Tuning a nanobody against a Sphingomonadales copper-binding protein

The target is a copper-binding protein from Sphingomonadales, possibly a single domain of it: MNSLFKSSIPLAATLFVLSACNDSQTAPEADATATNSAIDGMDETQAAPAIVKAKSTGTITAIDTTAGTVTLDHAAIPEVEWPAMTMGFAADPALLDDVQVGDKVAFDVEITGSSGKVTAITKQ

The starting binder is a nanobody of 116 residues: QVQLQESGGGLVQAGGSLRLSCVASGRIDSLHIYVWFRQAPGKERKFVAAISDEDTHVAESVKGRFTISRDNAKNTVHLQMNSLKPEDTAVYYCHSQDRHESRQYWGKGTQVTVSS

Predicted starting complex, target first:
């Protein structure tokens, strides 16, 4: 089984909007917008990172069509020195309509630094 | 709900060693992989090493010099960095992901500076 805890029980995510809270509304906790530190290395006014286009294969282990993300247990991506591993990627929700968790897929990806966006996905 | 905290960075002479630590706290039971990335000034954030259960991977540029390990009792991942070179100078980030969701977590980073 992939995850036992984070797919935790349907917490009615009716988080009360308390006026004493920060303006972190509209970001559901099940989304890939998890809270990080105040410093993200991608925001350090560095030179714009190059986009690396690559192709790989993998097995889908999670899909979030609301956030527009897909998690893939993917083969190595040598263009960026990534080994075979499980990573989350951005994806247009429309690409995710015809796939499901457990599918083996081929995919095209645009990688920028530590982030990737799936631009095409095909069941094998 | 998940926090990752890096430590162990600093200034070291070329040829020296450092040991980075990443302590995970909060709702960490569903985290399945821990990854070290690094970002040199003016460069993209690059993969360094990953550990998932007992499987480890390191980037070719650091193979033989860096070792990733995990202490489950302390919810800590370590990056042992030996034979450091000036090119290893970067901010080192700890990263992890949820098993079932694309939820990602990043630490604030720890600076490593290797002087010649």

Residues are numbered sequentially along each chain, not by an antibody scheme. The site centers on the target's stretch from Trp82 to Gly88, which runs from a loop into a strand. Binder Phe47 lies against Trp82, Pro83 and Met85, and His57 of CDR2 against Pro83. CDR1 meets Met85 and Thr86, while CDR3 reaches Met87, Gly88 and Thr71. In the framework, Phe37 and Trp106 touch target Ser114, and Glu44 meets Pro49 and Ala50.

Every structure and outcome here is a prediction, and none has been measured. Each round alters the current lead, the best design so far, and is judged against it.

Round 1 changes Arg99 to His in CDR3, where the arginine only grazes target Asn2 and Thr61. Predicted binding is about the same. The pose shifts and the backbone of His99 forms a hydrogen bond with Thr71, but this brings no net benefit, and the starting design remains the lead.

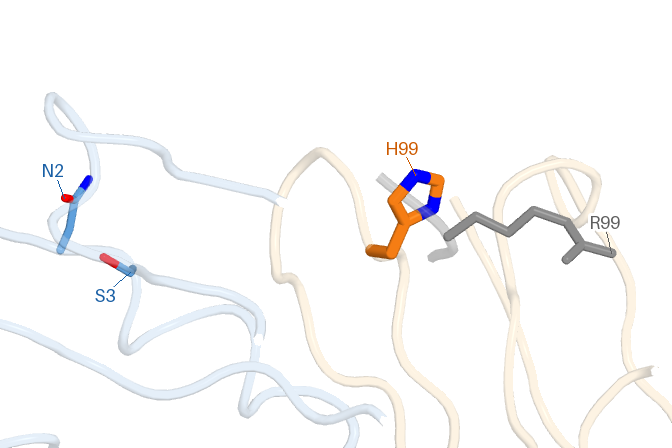
Arg99 to His near target Asn2 and Ser3, with the old side chain in gray, the new one in orange and target residues in blue. In every panel, a dashed line is a polar contact in that particular model; the text follows the consensus of the predictions, so the two can differ.

Round 2 substitutes Tyr105 to Thr at the end of CDR3. The tyrosine has no lasting contact with the target. Predicted binding is weaker, and the variant has no reliable pose. Lost contacts cannot explain this; the ring may instead support the binder's own loop, a job for which threonine could be too small.

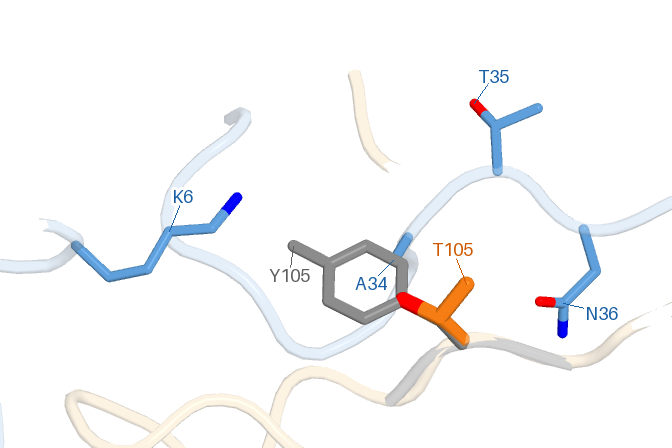
Tyr105 to Thr, overlaid on the lead's pose, with target Lys6, Ala34, Thr35 and Asn36.

In round 3, the substitution is His32 to Tyr, at a CDR1 position resting on target Thr86. It makes little difference to predicted binding. The binder adopts a different pose, yet the tyrosine also rests on Thr86, so the larger ring seems to offer nothing extra. Histidine stays.

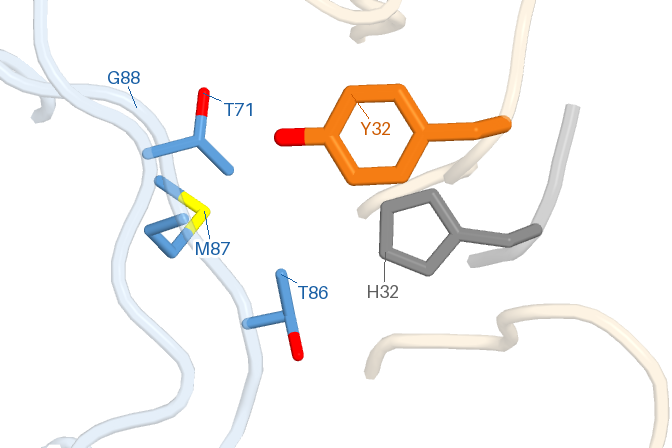
His32 to Tyr beside target Thr71, Thr86, Met87 and Gly88.

Round 4 combines His32 to Arg with Ser102 to Asn. The histidine touches target Thr86, and the serine, in CDR3, hydrogen bonds to Thr71. Together they give weaker predicted binding, with no dependable pose. Either a long charged chain at 32 or a bulkier group at 102 could be responsible, and both are dropped.

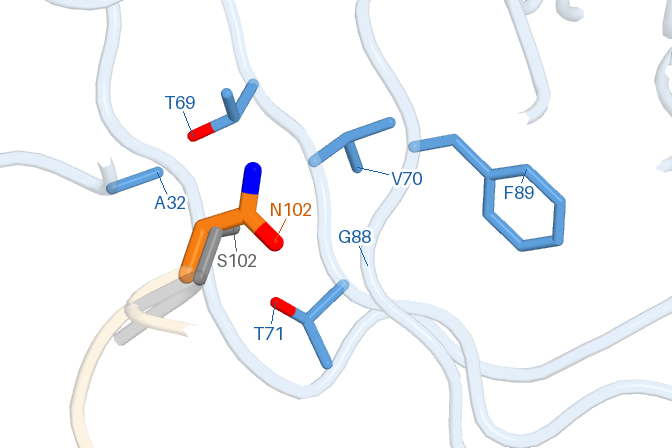
Ser102 to Asn, overlaid on the lead's pose, near target Thr69, Val70 and Thr71.

Round 5 pairs His32 to Asn with Arg99 to Asn, replacing the ring on target Thr86 and the arginine that brushes Asn2 and Thr61. Predicted binding is essentially unchanged. In a shifted pose, Asn32 only skims Thr86 and Asn99 only skims Thr61. Neither original side chain appears essential at this stage, and the lead is kept.

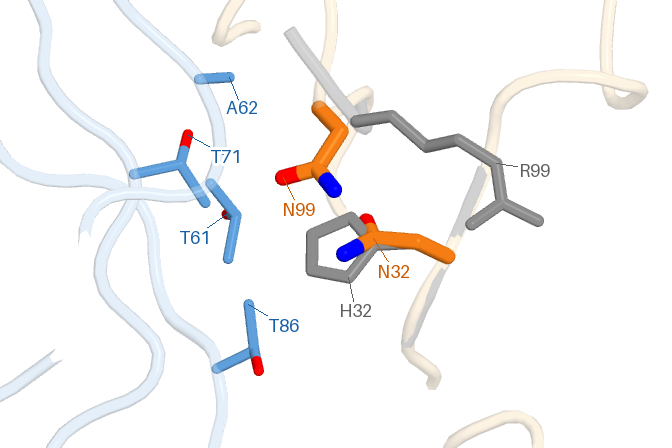
Arg99 to Asn and His32 to Asn, with the old binder overlaid on the new pose, near target Thr61, Ala62, Thr71 and Thr86.

Round 6 tries Arg27 to Tyr, at a CDR1 position with no persistent target contact. Predicted binding holds level. The pose moves, but tyrosine finds no partner either, as expected for a side chain away from the interface. It is not adopted.

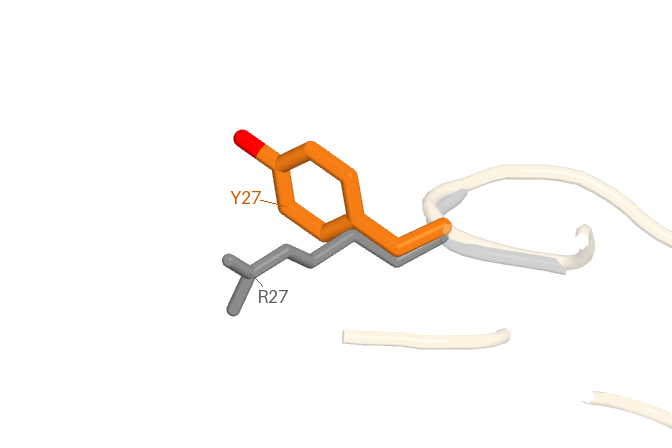
Arg27 to Tyr, with the old binder overlaid on the new pose and no target residue close enough to draw.

Round 7 brings Ile33 to Leu in CDR1 and Arg103 to Tyr in CDR3. The isoleucine lies against target Met85, while the arginine makes no regular contact. The pair is predicted to bind more weakly, and its pose is uncertain. Leucine's different branching might fit Met85 poorly, or the tyrosine might disturb CDR3, but the effects cannot be separated. Neither is kept.

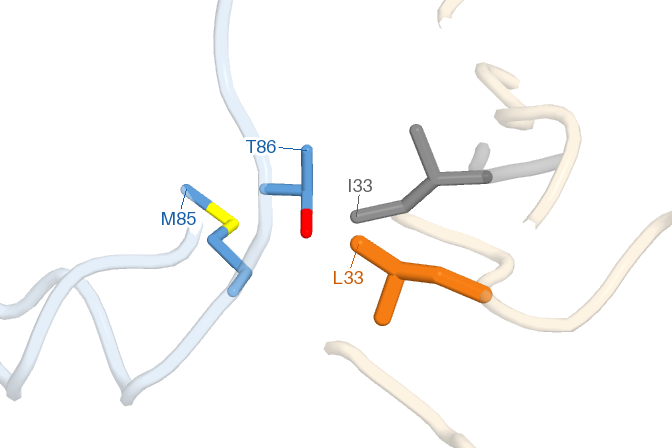
Ile33 to Leu beside target Met85 and Thr86.

Round 8 changes Gln97 to Val in CDR3. The glutamine lies on target Met87 and hydrogen bonds to the backbone of Gly88. Predicted binding is far stronger, and the variant becomes the current lead. Valine gives up the hydrogen bond and settles against Thr71 and Met87. As the pose shifts, binder Phe37 gains contact with Trp82 and Met87, and binder His95 with Met87. A compact nonpolar side chain probably lets the binder close around the methionine, burying greasy surface that is worth more than the lost polar bond.

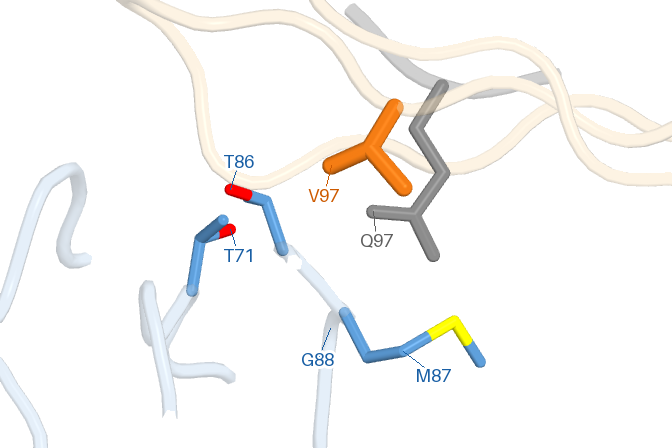
Gln97 to Val among target Thr71, Thr86, Met87 and Gly88.

Round 9 substitutes His100 to Glu, at a CDR3 position that just brushes target Ala62. The result is stronger predicted binding, and Glu100 joins the lead. The glutamate itself only grazes Thr61 and Ala62, but binder Arg99 now presses on Thr61, while Ser102 loses contact with Asp64. The benefit may be indirect, through a loop shape that seats Arg99 better.

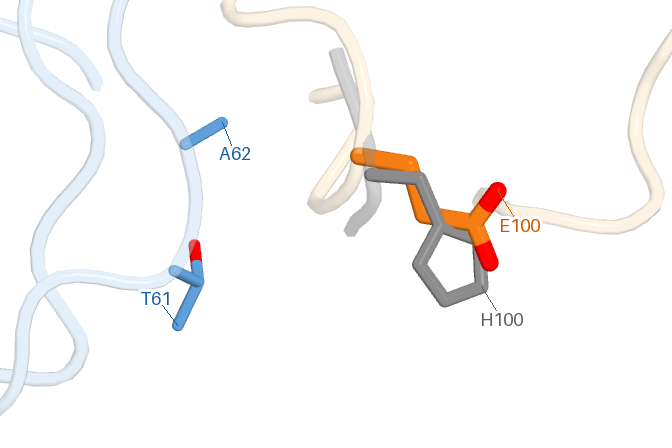
His100 to Glu, with the old binder overlaid on the new pose, near target Thr61 and Ala62.

In round 10, Asp98 to Glu lengthens a CDR3 side chain that lightly touches target Ala62 and Thr71. Predicted binding weakens. Glu98 still skims Thr71, and binder His32 gains packing and a hydrogen bond with Thr86, but Val97 leaves Met87 and Ser102 leaves Ala62 and Ile63. Since the charge is unchanged, the extra length likely distorts the loop. Aspartate is retained.

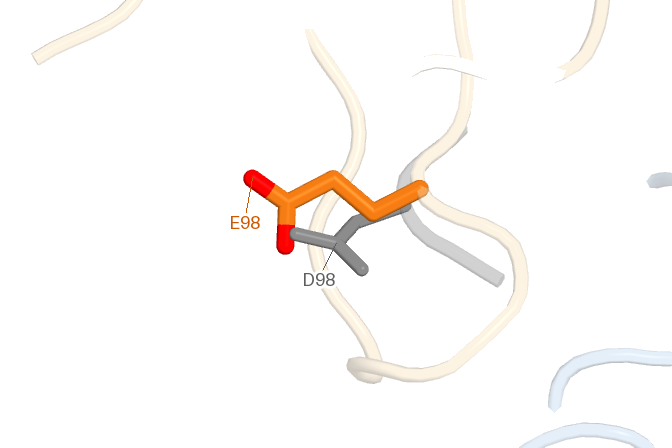
Asp98 to Glu, with no target residue close enough to draw.

Round 11 tests Val97 to Ile. In the current lead, the valine sits against target Thr86 and Met87. Predicted binding is much as before. Isoleucine covers both and reaches Thr71, while binder Ser102 loses its contact with Ile63 and its backbone hydrogen bond to Thr69. Either branched nonpolar residue seems to suit this spot, and the lead keeps valine.

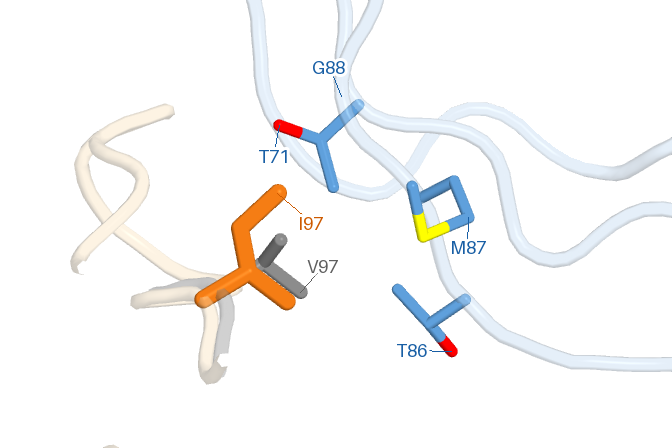
Val97 to Ile among target Thr71, Thr86, Met87 and Gly88.

Round 12 changes Arg99 to Gly. By now the arginine lies along target Thr61 and Thr86, forms a salt bridge with Asp73 and hydrogen bonds to Thr61 through its backbone. Weaker binding is predicted, so arginine stays. The pose shifts, leaving glycine in only faint contact with Thr61 and Ala62. Glycine removes the side chain and probably loosens the loop. Histidine and asparagine were tolerated here earlier, but in a design where this position hardly reached the target.

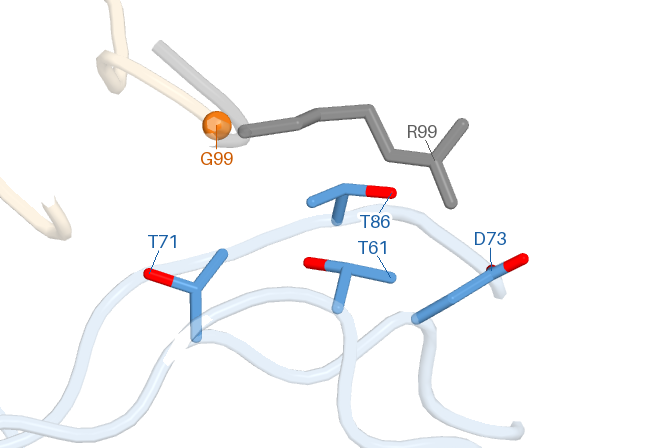
Arg99 to Gly near target Thr61, Thr71, Asp73 and Thr86.

Round 13 joins Arg99 to Phe with Tyr105 to Asn. The arginine engages target Thr61, Asp73 and Thr86, and the tyrosine has no steady partner. Predicted binding is far weaker, and no trustworthy pose emerges. A rigid nonpolar ring may suit that polar patch badly, but replacing Tyr105 alone was already harmful in round 2, so the blame cannot be assigned. Both are discarded.

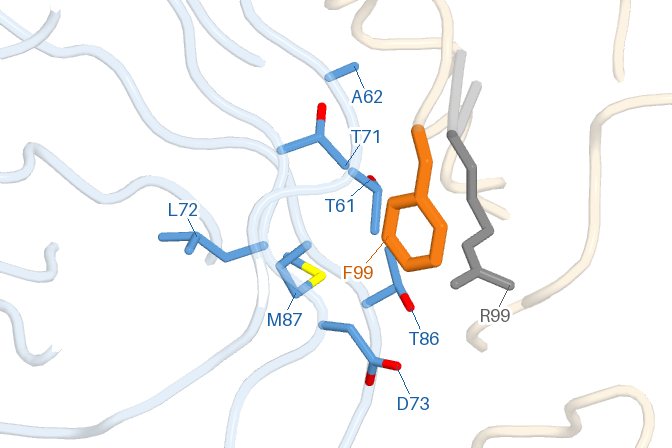
Arg99 to Phe, overlaid on the lead's pose, near target Thr61, Thr71, Asp73 and Thr86.

Round 14 makes the substitution Gln104 to Asp, where the CDR3 glutamine rests on target Gly88. This variant has weaker predicted binding and is set aside. Aspartate scarcely reaches Gly88, and binder Glu44 loses contact with Pro49. The shorter, charged side chain is probably a poorer cover for the backbone that glycine leaves exposed.

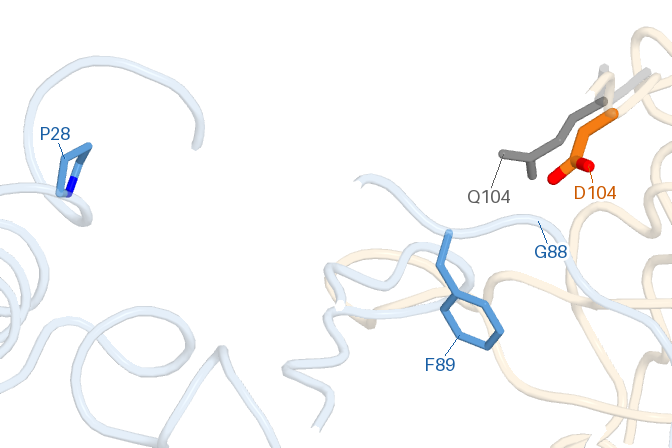
Gln104 to Asp near target Pro28, Gly88 and Phe89.

Round 15 combines Ile33 to Glu with Ser102 to Ala. The isoleucine touches target Met85 and Thr86. The serine lies against Ala62 and Ile63 and hydrogen bonds to Thr69 and Thr71. Predicted binding is stronger, and both substitutions enter the lead. Glu33 keeps the Met85 contact and hydrogen bonds to the backbone of Thr86, plausibly using its carbon stem for one and its carboxylate for the other. Ala102 gives up the hydrogen bonds and fits against Ala62, Ile63 and Asp64. Binder Val97 also regains Thr71, and Arg99 adds a hydrogen bond to Thr86. Neither substitution is tested alone, so the credit belongs to the pair.

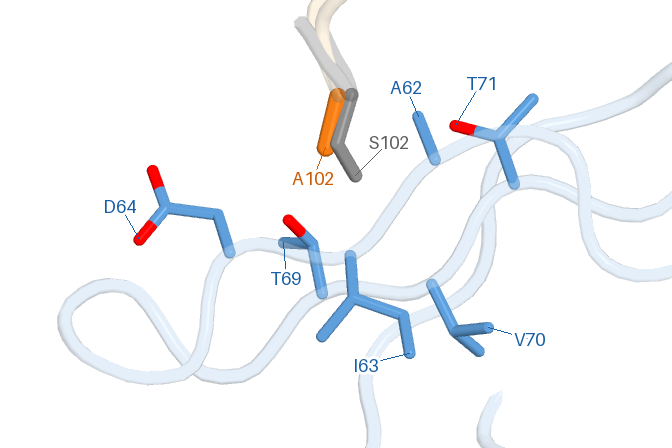
Ser102 to Ala beside target Ala62, Ile63, Asp64, Thr69 and Thr71.

Round 16 tries Arg99 to Lys. The arginine packs and bonds with target Thr61, pairs with Asp73 and hydrogen bonds to Thr86. There is no appreciable change in predicted binding, and the lead stands. Lysine keeps the backbone bond to Thr61 and lies along both threonines, without the salt bridge. Binder Val97 loses Thr71, and Ala102 loses Ala62 and Ile63. A long side chain spanning the threonines may therefore matter more than the salt bridge itself.

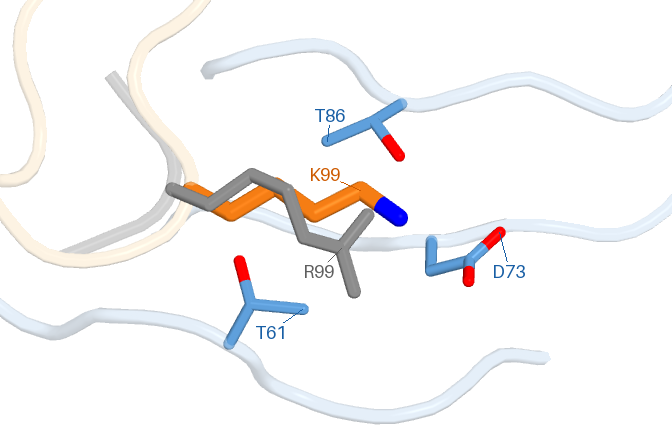
Arg99 to Lys near target Thr61, Asp73 and Thr86.

The best design overall comes from round 15 and carries Ile33 to Glu, Gln97 to Val, His100 to Glu and Ser102 to Ala. Its interface is confidently modelled, and its predicted binding is far stronger than that of the starting nanobody.

Its sequence is: QVQLQESGGGLVQAGGSLRLSCVASGRIDSLHEYVWFRQAPGKERKFVAAISDEDTHVAESVKGRFTISRDNAKNTVHLQMNSLKPEDTAVYYCHSVDREEARQYWGKGTQVTVSS

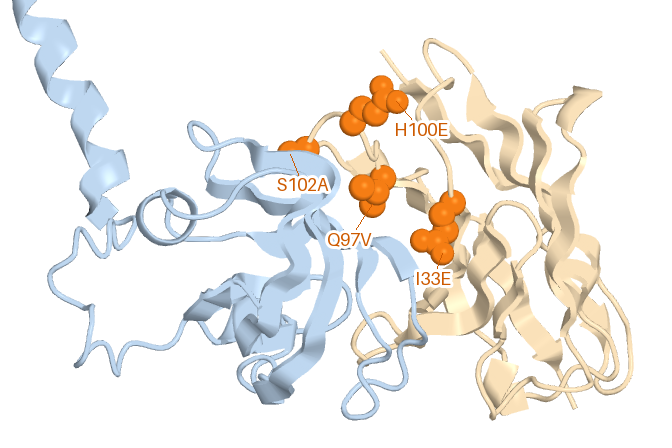
The final complex, with the target in pale blue, the binder in pale orange and the side chains that differ from the start as orange spheres.

For this target, the predictions favor first a well-covered hydrophobic patch at Trp82, Pro83, Met85 and Met87. Binder position 97 does best with valine or isoleucine against Met87. Binder Val35, Phe37, Phe47, His57 and His95 complete the cover, and Arg45 and Trp106 flank it at target Ser114, though none of these is varied here.

Around that core, the predictions favor a long, basic arginine or lysine at binder position 99, reaching target Thr61 and Thr86, with glutamate next door at 100. They also favor glutamate at 33, bonded to the Thr86 backbone, together with a small alanine at 102 against target Ala62 to Asp64. The single substitutions tried at 27 and 32 offer no gain.

The predictions argue against glycine at 99, lengthening Asp98, swapping Gln104 for aspartate and replacing Tyr105 with a small polar residue. Asp98 and Tyr105 have little or no target contact, which suggests that preserving the shape of CDR3 matters alongside the contacts it makes.